A minibinder against a Prevotella DUF5675 protein

The surface that this binder covers on the DUF5675 domain-containing protein from Prevotella is made largely of loops, with aromatic rings and accessible backbone groups lying among a few charged side chains. All structures and binding outcomes here come from computation, and none has been measured.

Target sequence: MTITIQRTFIKGEITEGHVTIDGQRICDTLENSFSCLAAGSYAVELVKCKQYARKMILVKTFAPRCADCPRMRFVFGNTRMPQPCPQLKPGNGIHNRHDGSIVVGTRSSLGCIIHPRNAFAALYDRIRKNVERGRVVTLEIKETLIEKKWTI

Starting binder: SIREEIARILLKYRSPLITEKEAEKGIRELEEVLKKPGISDSEKELAYLVMNNIRQRAEHRKQAEAAAQ

A model of the two together, with the target as the first chain:
């Protein structure tokens, strides 16, 4: 199973996009432009998250791992801190989100999402069914042909 | 503005194919931003966030290359 995120617009802190699976548009996305994941391929897992007290959609990076379950912390200066733990998660916006997470839902205006729980539930269910069938779940993030405006 | 300069640096080094040398160059550019007189605490925080992001992009590429072998 391949989940594709196409980033379509970047302005300041706001990166907008949408999710497709098998050519079907599933939902819209928001990411923080300063902390978002590099475009490319990532493994996806359903992992119990202590912060949310449920399984969440984890985007695997090389650090941190959920076995270490760090609270998300902002990294400053020369101090090494636990790395962000990015997820596909429900939410309405991305201001002050520095964890690399991808907020899912229906875009209502620039930088705003509505119906995040519906989008998350739909995405979670598709991933769960594929995981139960022993299938690998991959996230592809694409940002070609994006018009970028960087203001803060 | 300082925030706009930080944003331009992130955009310049945003490639998913960024090398360690390119990431080091981007980090050095942000180190110069950190030296600017009058830089605020929030602007420093943003510069550090972007430095970490550039470093993570290079690490992701390095580890993706290793996995492909």
């Amino acid at each position: 199973m391949t989940i594709t995120i196409q980033r379509t617009f970047i302005k300041g802190e706001i990166t907008e996009g949408h999710v497709t699976i098998d050519g079907q548009r599933i939902c819209d996305t928001l990411e923080n432009s300063f902390s978002c994941l590099a475009a490319g391929s990532y493994a996806v897992e359903l992992v119990k998250c202590k912060q949310y007290a449920r399984k969440m959609i984890l985007v695997k990076t090389f650090a941190p791992r959920c076995a270490d379950c760090p609270r998300m912390r902002f990294v400053f200066g020369n101090t090494r801190m636990p790395q962000p733990c990015p997820q596909l998660k429900p939410g309405n916006g991305i201001h002050n989100r520095h964890d690399g997470s991808i907020v899912v839902g229906t875009r209502s205006s620039l930088g705003c999402i509505i119906h995040p729980r519906n989008a998350f539930a739909a995405l979670y269910d598709r991933i769960r069914k594929n995981v139960e069938r022993g299938r690998v779940v991959t996230l592809e993030i694409k940002e070609t042909l994006i018009e970028k405006k960087w203001t803060i | 503005s300082i925030r706009e300069e930080i944003a331009r640096i992130l955009l310049k080094y945003r490639s998913p194919l960024i090398t360690e040398k390119e990431a080091e160059k981007g980090i050095r550019e942000l180190e110069e931003v950190l030296k600017k007189p009058g830089i605020s605490d929030s602007e420093k925080e943003l510069a550090y966030l972007v430095m970490n992001n550039i470093r993570q992009r290079a690490e992701h590429r390095k580890q993706a290359e290793a996995a492909a072998q």

The binder lays its first and third helices on this surface. Its Ala7, Leu10, Leu46, Leu49 and Val50 gather around the target's Phe34, a loop residue. The first helix also covers target Trp150, while the third runs from target Phe76 to Tyr42 and Phe62. Each mutant is made from the working design, the best so far, and compared with it.

Given P16V and L49K, the binder is expected to bind far worse. Binder Pro16, in a loop, rests on target Ala39, and binder Leu49 sits among target Phe34, Ser35, Phe74 and His98. The mutant has no reliable pose. A charge among those rings may be costly, but so may the loss of proline's rigidity.

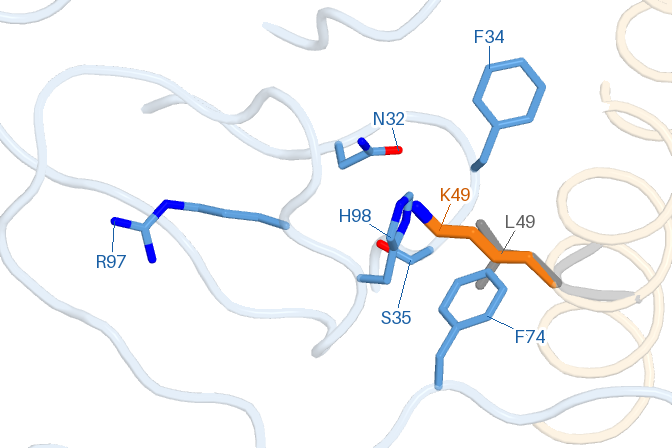
L49K overlaid on the earlier pose near target Phe34, Phe74 and His98, with the old side chain gray, the new one orange and target residues blue. In every panel, a dashed line is a polar contact in that particular model; only those that persist from model to model count as bonds in the text.

The mutant with A7W and L49N is judged far worse in predicted binding. Binder Ala7 lies against target Phe34 and Trp150, where tryptophan may not fit, and asparagine takes hydrophobic surface away from position 49. Either could explain why the binder cannot be placed with confidence.

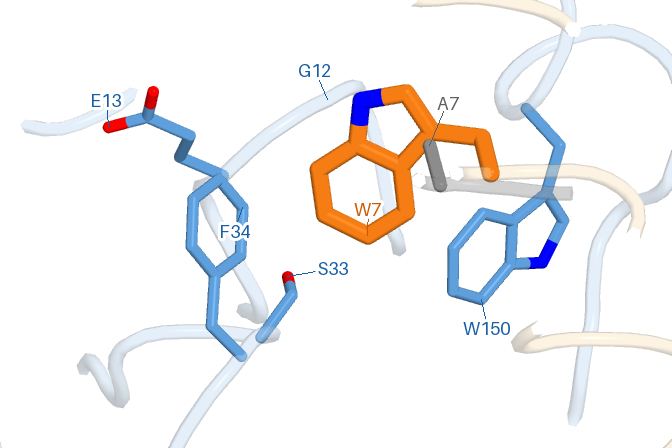
A7W beside target Phe34 and Trp150.

Carrying N52D, the binder is impaired in predicted binding. Its Asn52, on the third helix, only grazes target Val75 and Gln83, yet aspartate leaves the pose uncertain. Such light contacts offer little explanation.

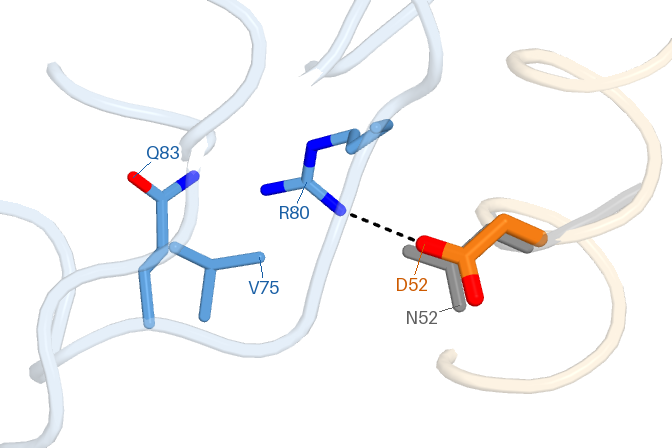
N52D near target Val75, Arg80 and Gln83.

With E45Q and V50R, modelled binding is far weaker than in the working design. Binder Glu45 leans on target Phe76 and binder Val50 on target Phe34, and no dependable pose survives their replacement. I suspect the long, charged arginine in a hydrophobic cluster, though the pair does not isolate it.

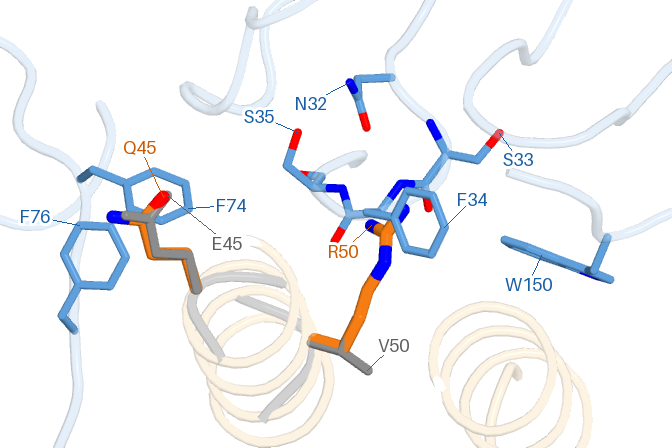
V50R and E45Q overlaid on the earlier pose, near target Phe34 and Phe76.

If the binder is given L11G, it is expected to bind about as well as before. Its Leu11, on the first helix, touches target Trp150, whereas glycine makes no lasting contact. Elsewhere, one hydrogen bond to the target backbone is traded for another. The leucine seems dispensable, but the replacement is not kept.

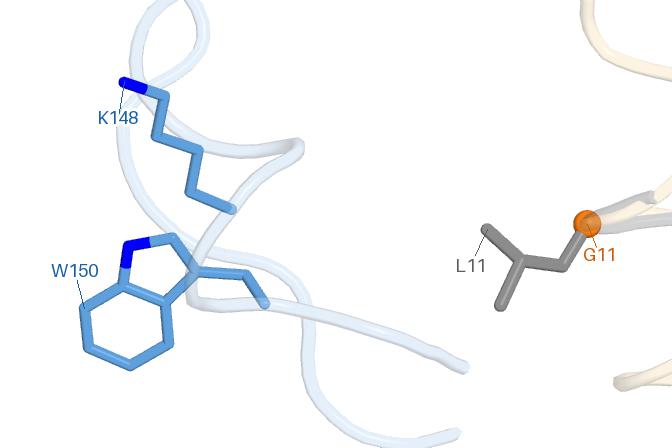
L11G near target Lys148 and Trp150.

The mutant with L10A and L11E is judged better in predicted binding and becomes the working design. Binder Ala10 keeps the leucine's contact with target Phe34 but lets go of Trp150. Binder Glu11 still lies against target Trp150, now hydrogen bonds to it, and forms a salt bridge with target Lys148. Binder Asn53 also settles against target Phe34 and Ser35, while binder His60 loses its bond to the backbone of target Ser41. The gain could come from the charge pair, the smaller side chain or both.

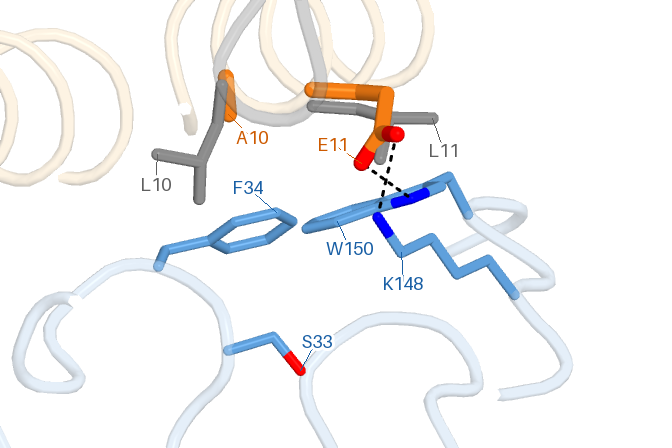
L10A and L11E with target Phe34, Lys148 and Trp150.

Carrying V50I, the binder is greatly impaired in predicted binding. Its Val50 sits against target Phe34, and isoleucine, just one methylene larger, gives no trustworthy pose. Together with the earlier arginine, this suggests very little spare room beside the ring.

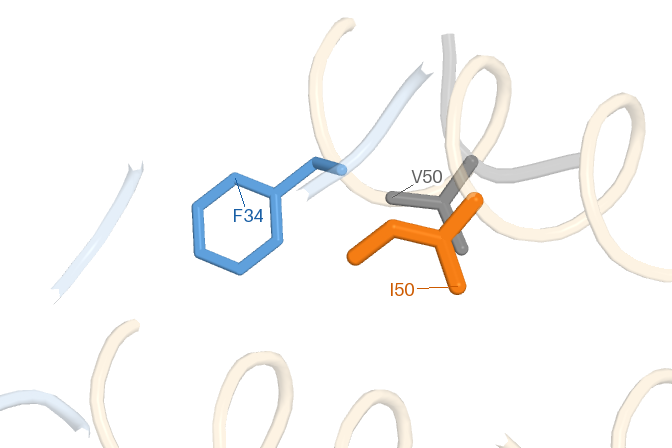
V50I beside target Phe34.

Against the working design, H60Q is computed to bind far more weakly. Binder His60, late in the third helix, contacts target Tyr42 and Phe62, and so does glutamine. The contacts do not explain the loss, although a flat ring may suit those aromatic neighbours better than an amide.

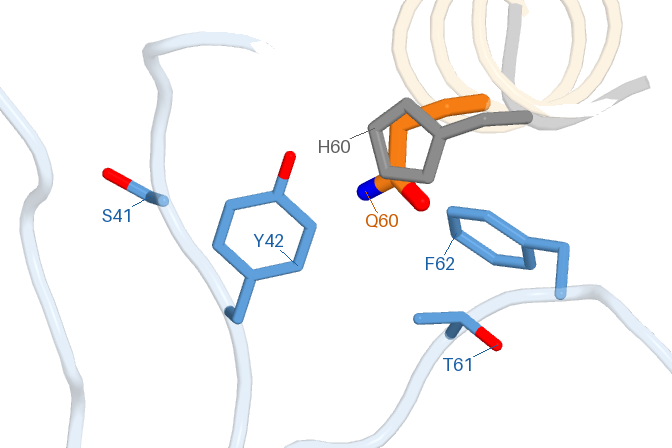
H60Q with target Tyr42 and Phe62.

Given E59I, the binder is predicted to bind worse. Its Glu59 reaches target Phe62 and Pro70, while isoleucine keeps only Phe62, perhaps because it is shorter and branched. The hydrogen bond from binder Glu11 to target Trp150 also disappears.

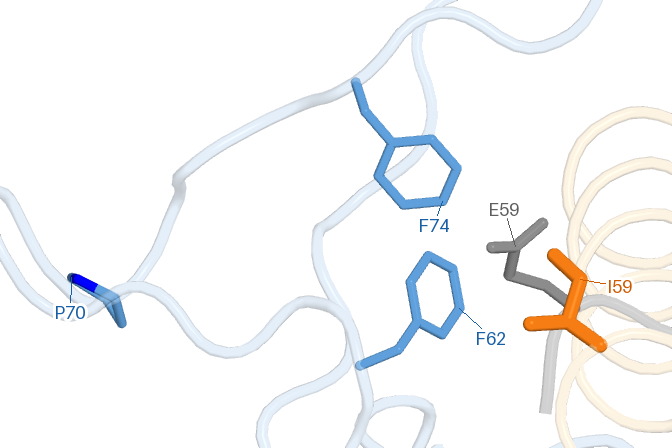
E59I near target Phe62 and Pro70.

The H60I mutant is judged worse in predicted binding. Like the histidine, isoleucine touches target Tyr42 and Phe62. It costs less than glutamine did, but hydrophobic contact alone apparently does not reproduce the histidine's fit.

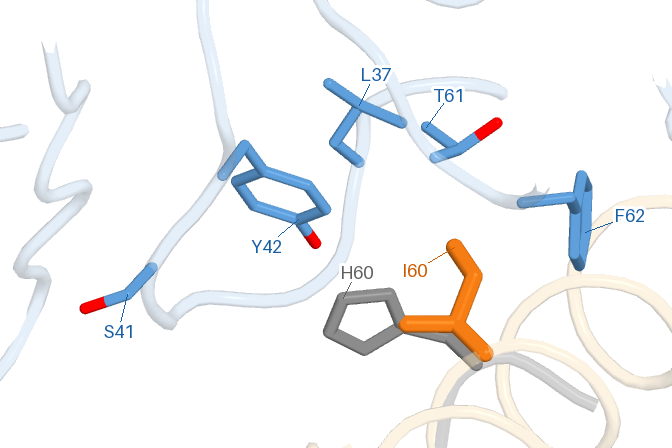
H60I with target Tyr42 and Phe62.

Carrying H60W, the binder is severely impaired in modelled binding. The histidine's seat against target Tyr42 and Phe62 gives way to an uncertain pose. A ring is therefore not sufficient, and the indole is probably too large.

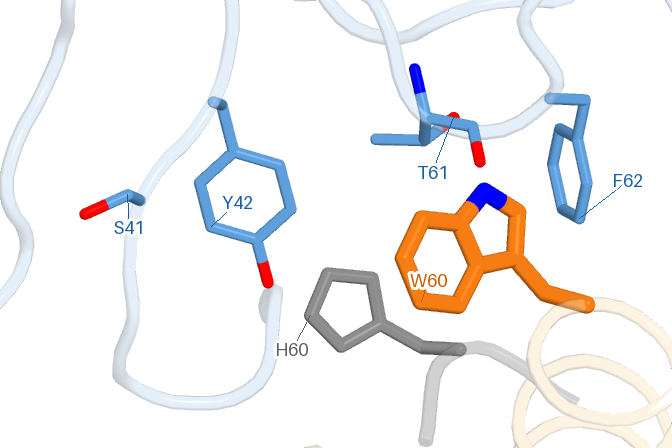
H60W near target Tyr42 and Phe62.

Set beside the working design, R14A is predicted to bind far more weakly. Binder Arg14, on the first helix, forms a salt bridge with target Glu143, hydrogen bonds to the backbone of target Ser33 and lies along target Trp150. With alanine, no convincing pose emerges. Those interactions seem to outweigh any repulsion from the target's nearby Arg7 and Lys148.

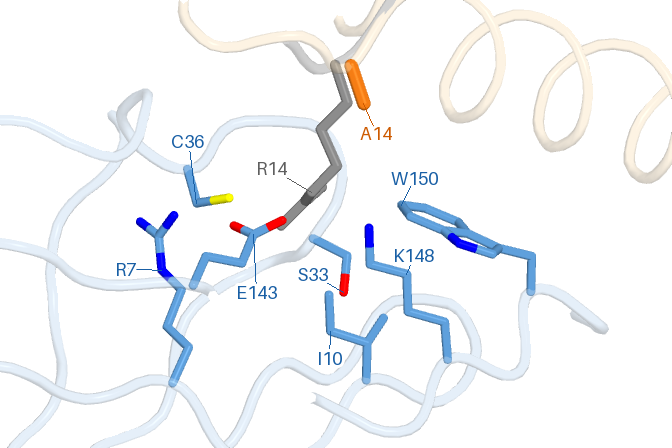
R14A overlaid on the earlier pose, near target Arg7, Ser33, Glu143 and Trp150.

Given L46A, the binder is expected to bind far better, and this mutant becomes the working design. Alanine, on the third helix, still touches target Phe34 as the leucine did. The new contacts appear on the first helix, where binder Ile6, Ala7 and Arg14 meet target Phe34, Gly12 and Ile10, respectively. Trimming the leucine plausibly lets the helices seat better around the ring, even though the hydrogen bonds to target Trp150 and Ser33 are lost.

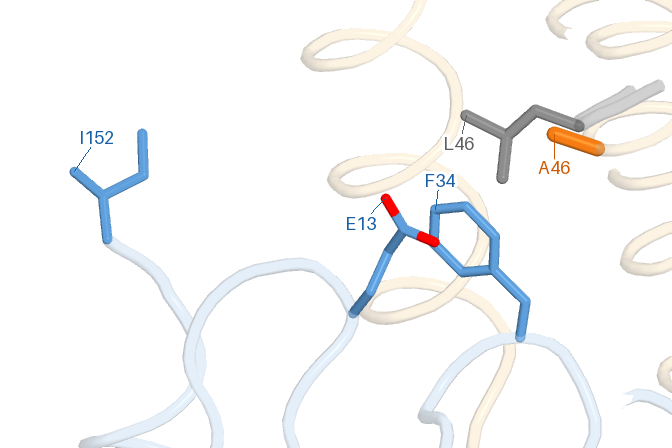
L46A with target Glu13, Phe34 and Ile152.

The I6M mutant is judged about equivalent in predicted binding and is not kept. Both side chains rest on target Phe34, so this first-helix position seems to accept either hydrophobic shape.

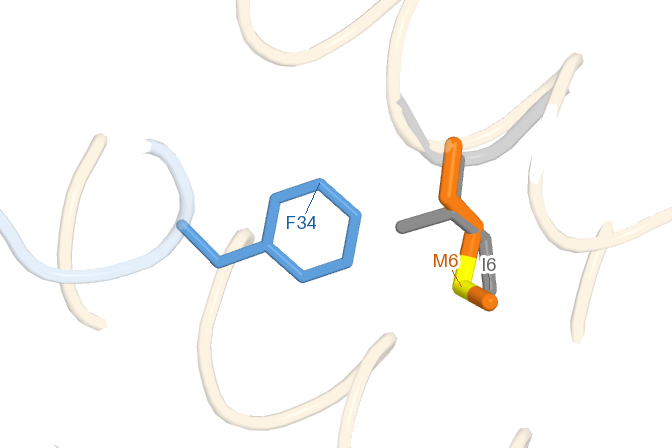
I6M beside target Phe34.

Carrying R14F and E45K, the binder is greatly impaired in predicted binding. The phenylalanine spreads over target Arg7, Ile10, Trp150 and their neighbours, but cannot make the arginine's salt bridge to target Glu143 or its hydrogen bond to target Thr15. The lysine only brushes target Phe76, where glutamate had packed, and binder Arg57 loses its bonds to the backbone of target Cys36 and Leu37. Broader packing apparently fails to repay these losses, though neither replacement can be blamed alone.

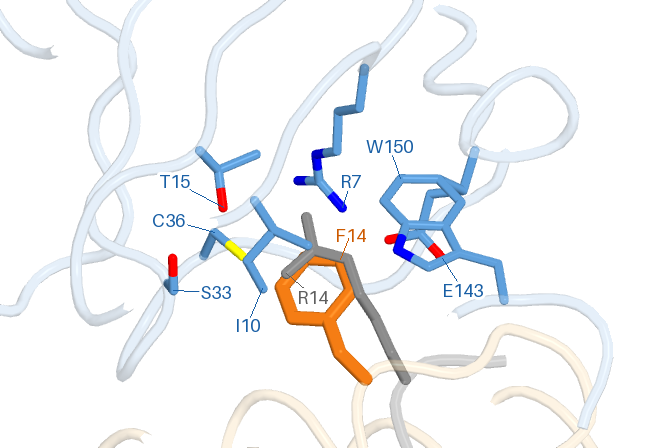
R14F among target Arg7, Ile10, Glu143 and Trp150.

With R14Y and E45R, computed binding is weaker than in the working design. The tyrosine abandons the arginine's partners to touch target Phe34 and hydrogen bond to its backbone, while binder Arg45 stays on target Phe76. Binder Ala7, Ala10 and Pro16 lose contacts with target Gly12, Phe34 and Ala39, respectively. Again the missing salt bridge to target Glu143 is a plausible cause, confounded by the charge reversal at position 45.

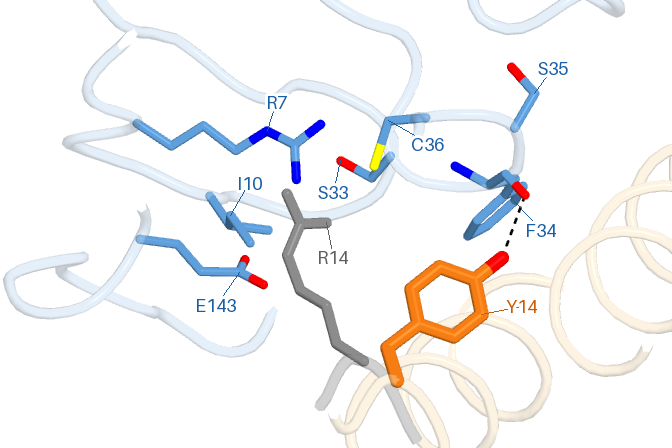
R14Y near target Phe34 and Glu143.

If the binder is given Q63H, it is expected to bind much as before. Glutamine and histidine both lie on target Phe62 at the far end of the third helix. An added contact between binder Leu49 and target Phe76 brings no clear benefit, and the working design stands.

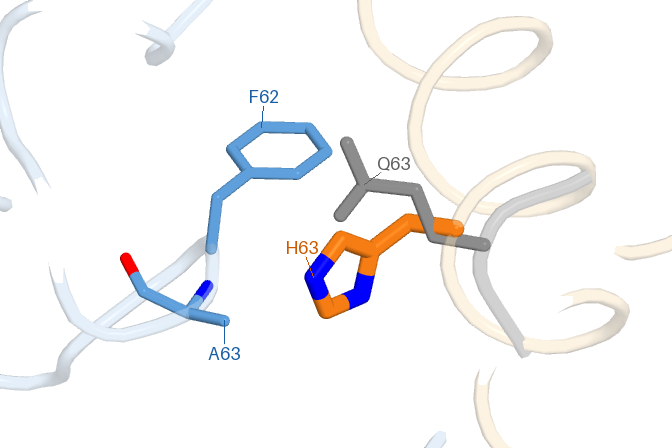
Q63H beside target Phe62 and Ala63.

The mutant with R3V and L49K is judged worse in predicted binding. Binder Arg3 forms a salt bridge with target Glu13, whereas valine finds no stable partner. Lysine at position 49 keeps target Phe34 and His98 but exchanges Ser35 for Arg97, a like charge. Lysine can thus be accommodated in this background, and the penalty may come from its surroundings, the lost bridge or both.

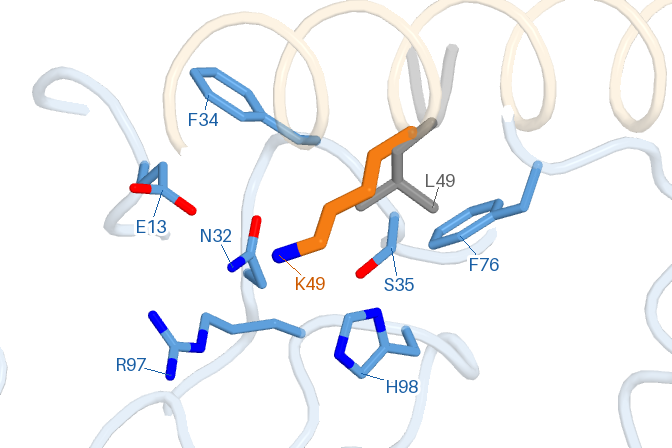
L49K with target Phe34, Arg97 and His98.

Carrying Q56E, the binder is improved in predicted binding, and the replacement is kept. Its Gln56, on the third helix, hardly reaches target Arg71. Glutamate forms a salt bridge with that arginine and lies against target Phe62 and Phe74. Since the two side chains are nearly the same shape, the charge is the likely cause. Binder Leu49 also gains target Phe76 and binder Asn52 bonds to the backbone of target Val75, while binder Arg57 loses its bond to target Leu37.

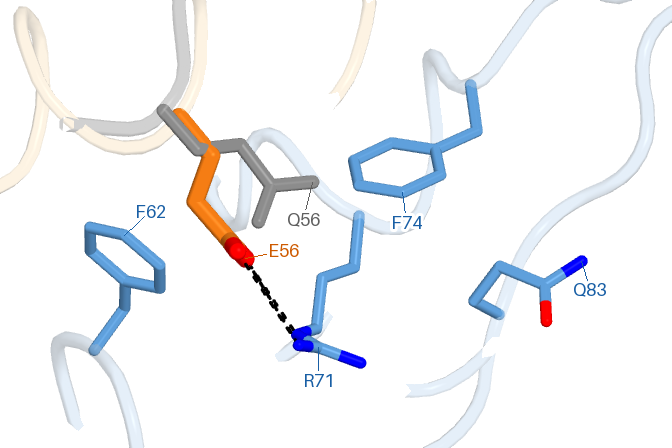
Q56E with target Phe62, Arg71 and Phe74.

The best design overall carries L10A, L11E, L46A and Q56E. Its interface is modelled with confidence, and it is predicted to bind far better than the starting binder.

Final binder: SIREEIARIAEKYRSPLITEKEAEKGIRELEEVLKKPGISDSEKEAAYLVMNNIRERAEHRKQAEAAAQ

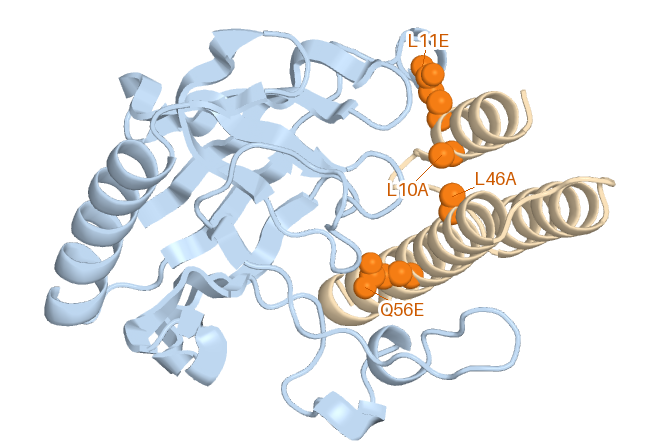
The final complex, with the target pale blue, the binder pale orange and the side chains changed from the start as orange spheres.

What the predictions favor most is a closely fitted hydrophobic pocket for target Phe34. On the binder, that means alanine at 7, 10 and especially 46, leucine at 49, valine at 50, and isoleucine or methionine at 6. Extra bulk is best avoided at 46 and 50, and every mutant with a polar residue at 49 fared worse, though each carried a second replacement.

Around this pocket, the predictions favor complementary charges, with binder Arg14 facing target Glu143, binder Glu56 facing target Arg71 and, less certainly, binder Arg3 facing target Glu13. Binder Glu11 arrived with an improvement but holds no steady contact in the final model, so its role is doubtful. Along the binder's third helix, Asn52, Asn53 and Arg57 hydrogen bond to the backbone of the target's loops, Glu59 reaches target Pro70, and His60 suits target Tyr42 and Phe62 better than any alternative tried. Position 63 has some latitude, but the predictions argue against aspartate at 52, isoleucine at 59, and giving up the binder's Arg14 or His60.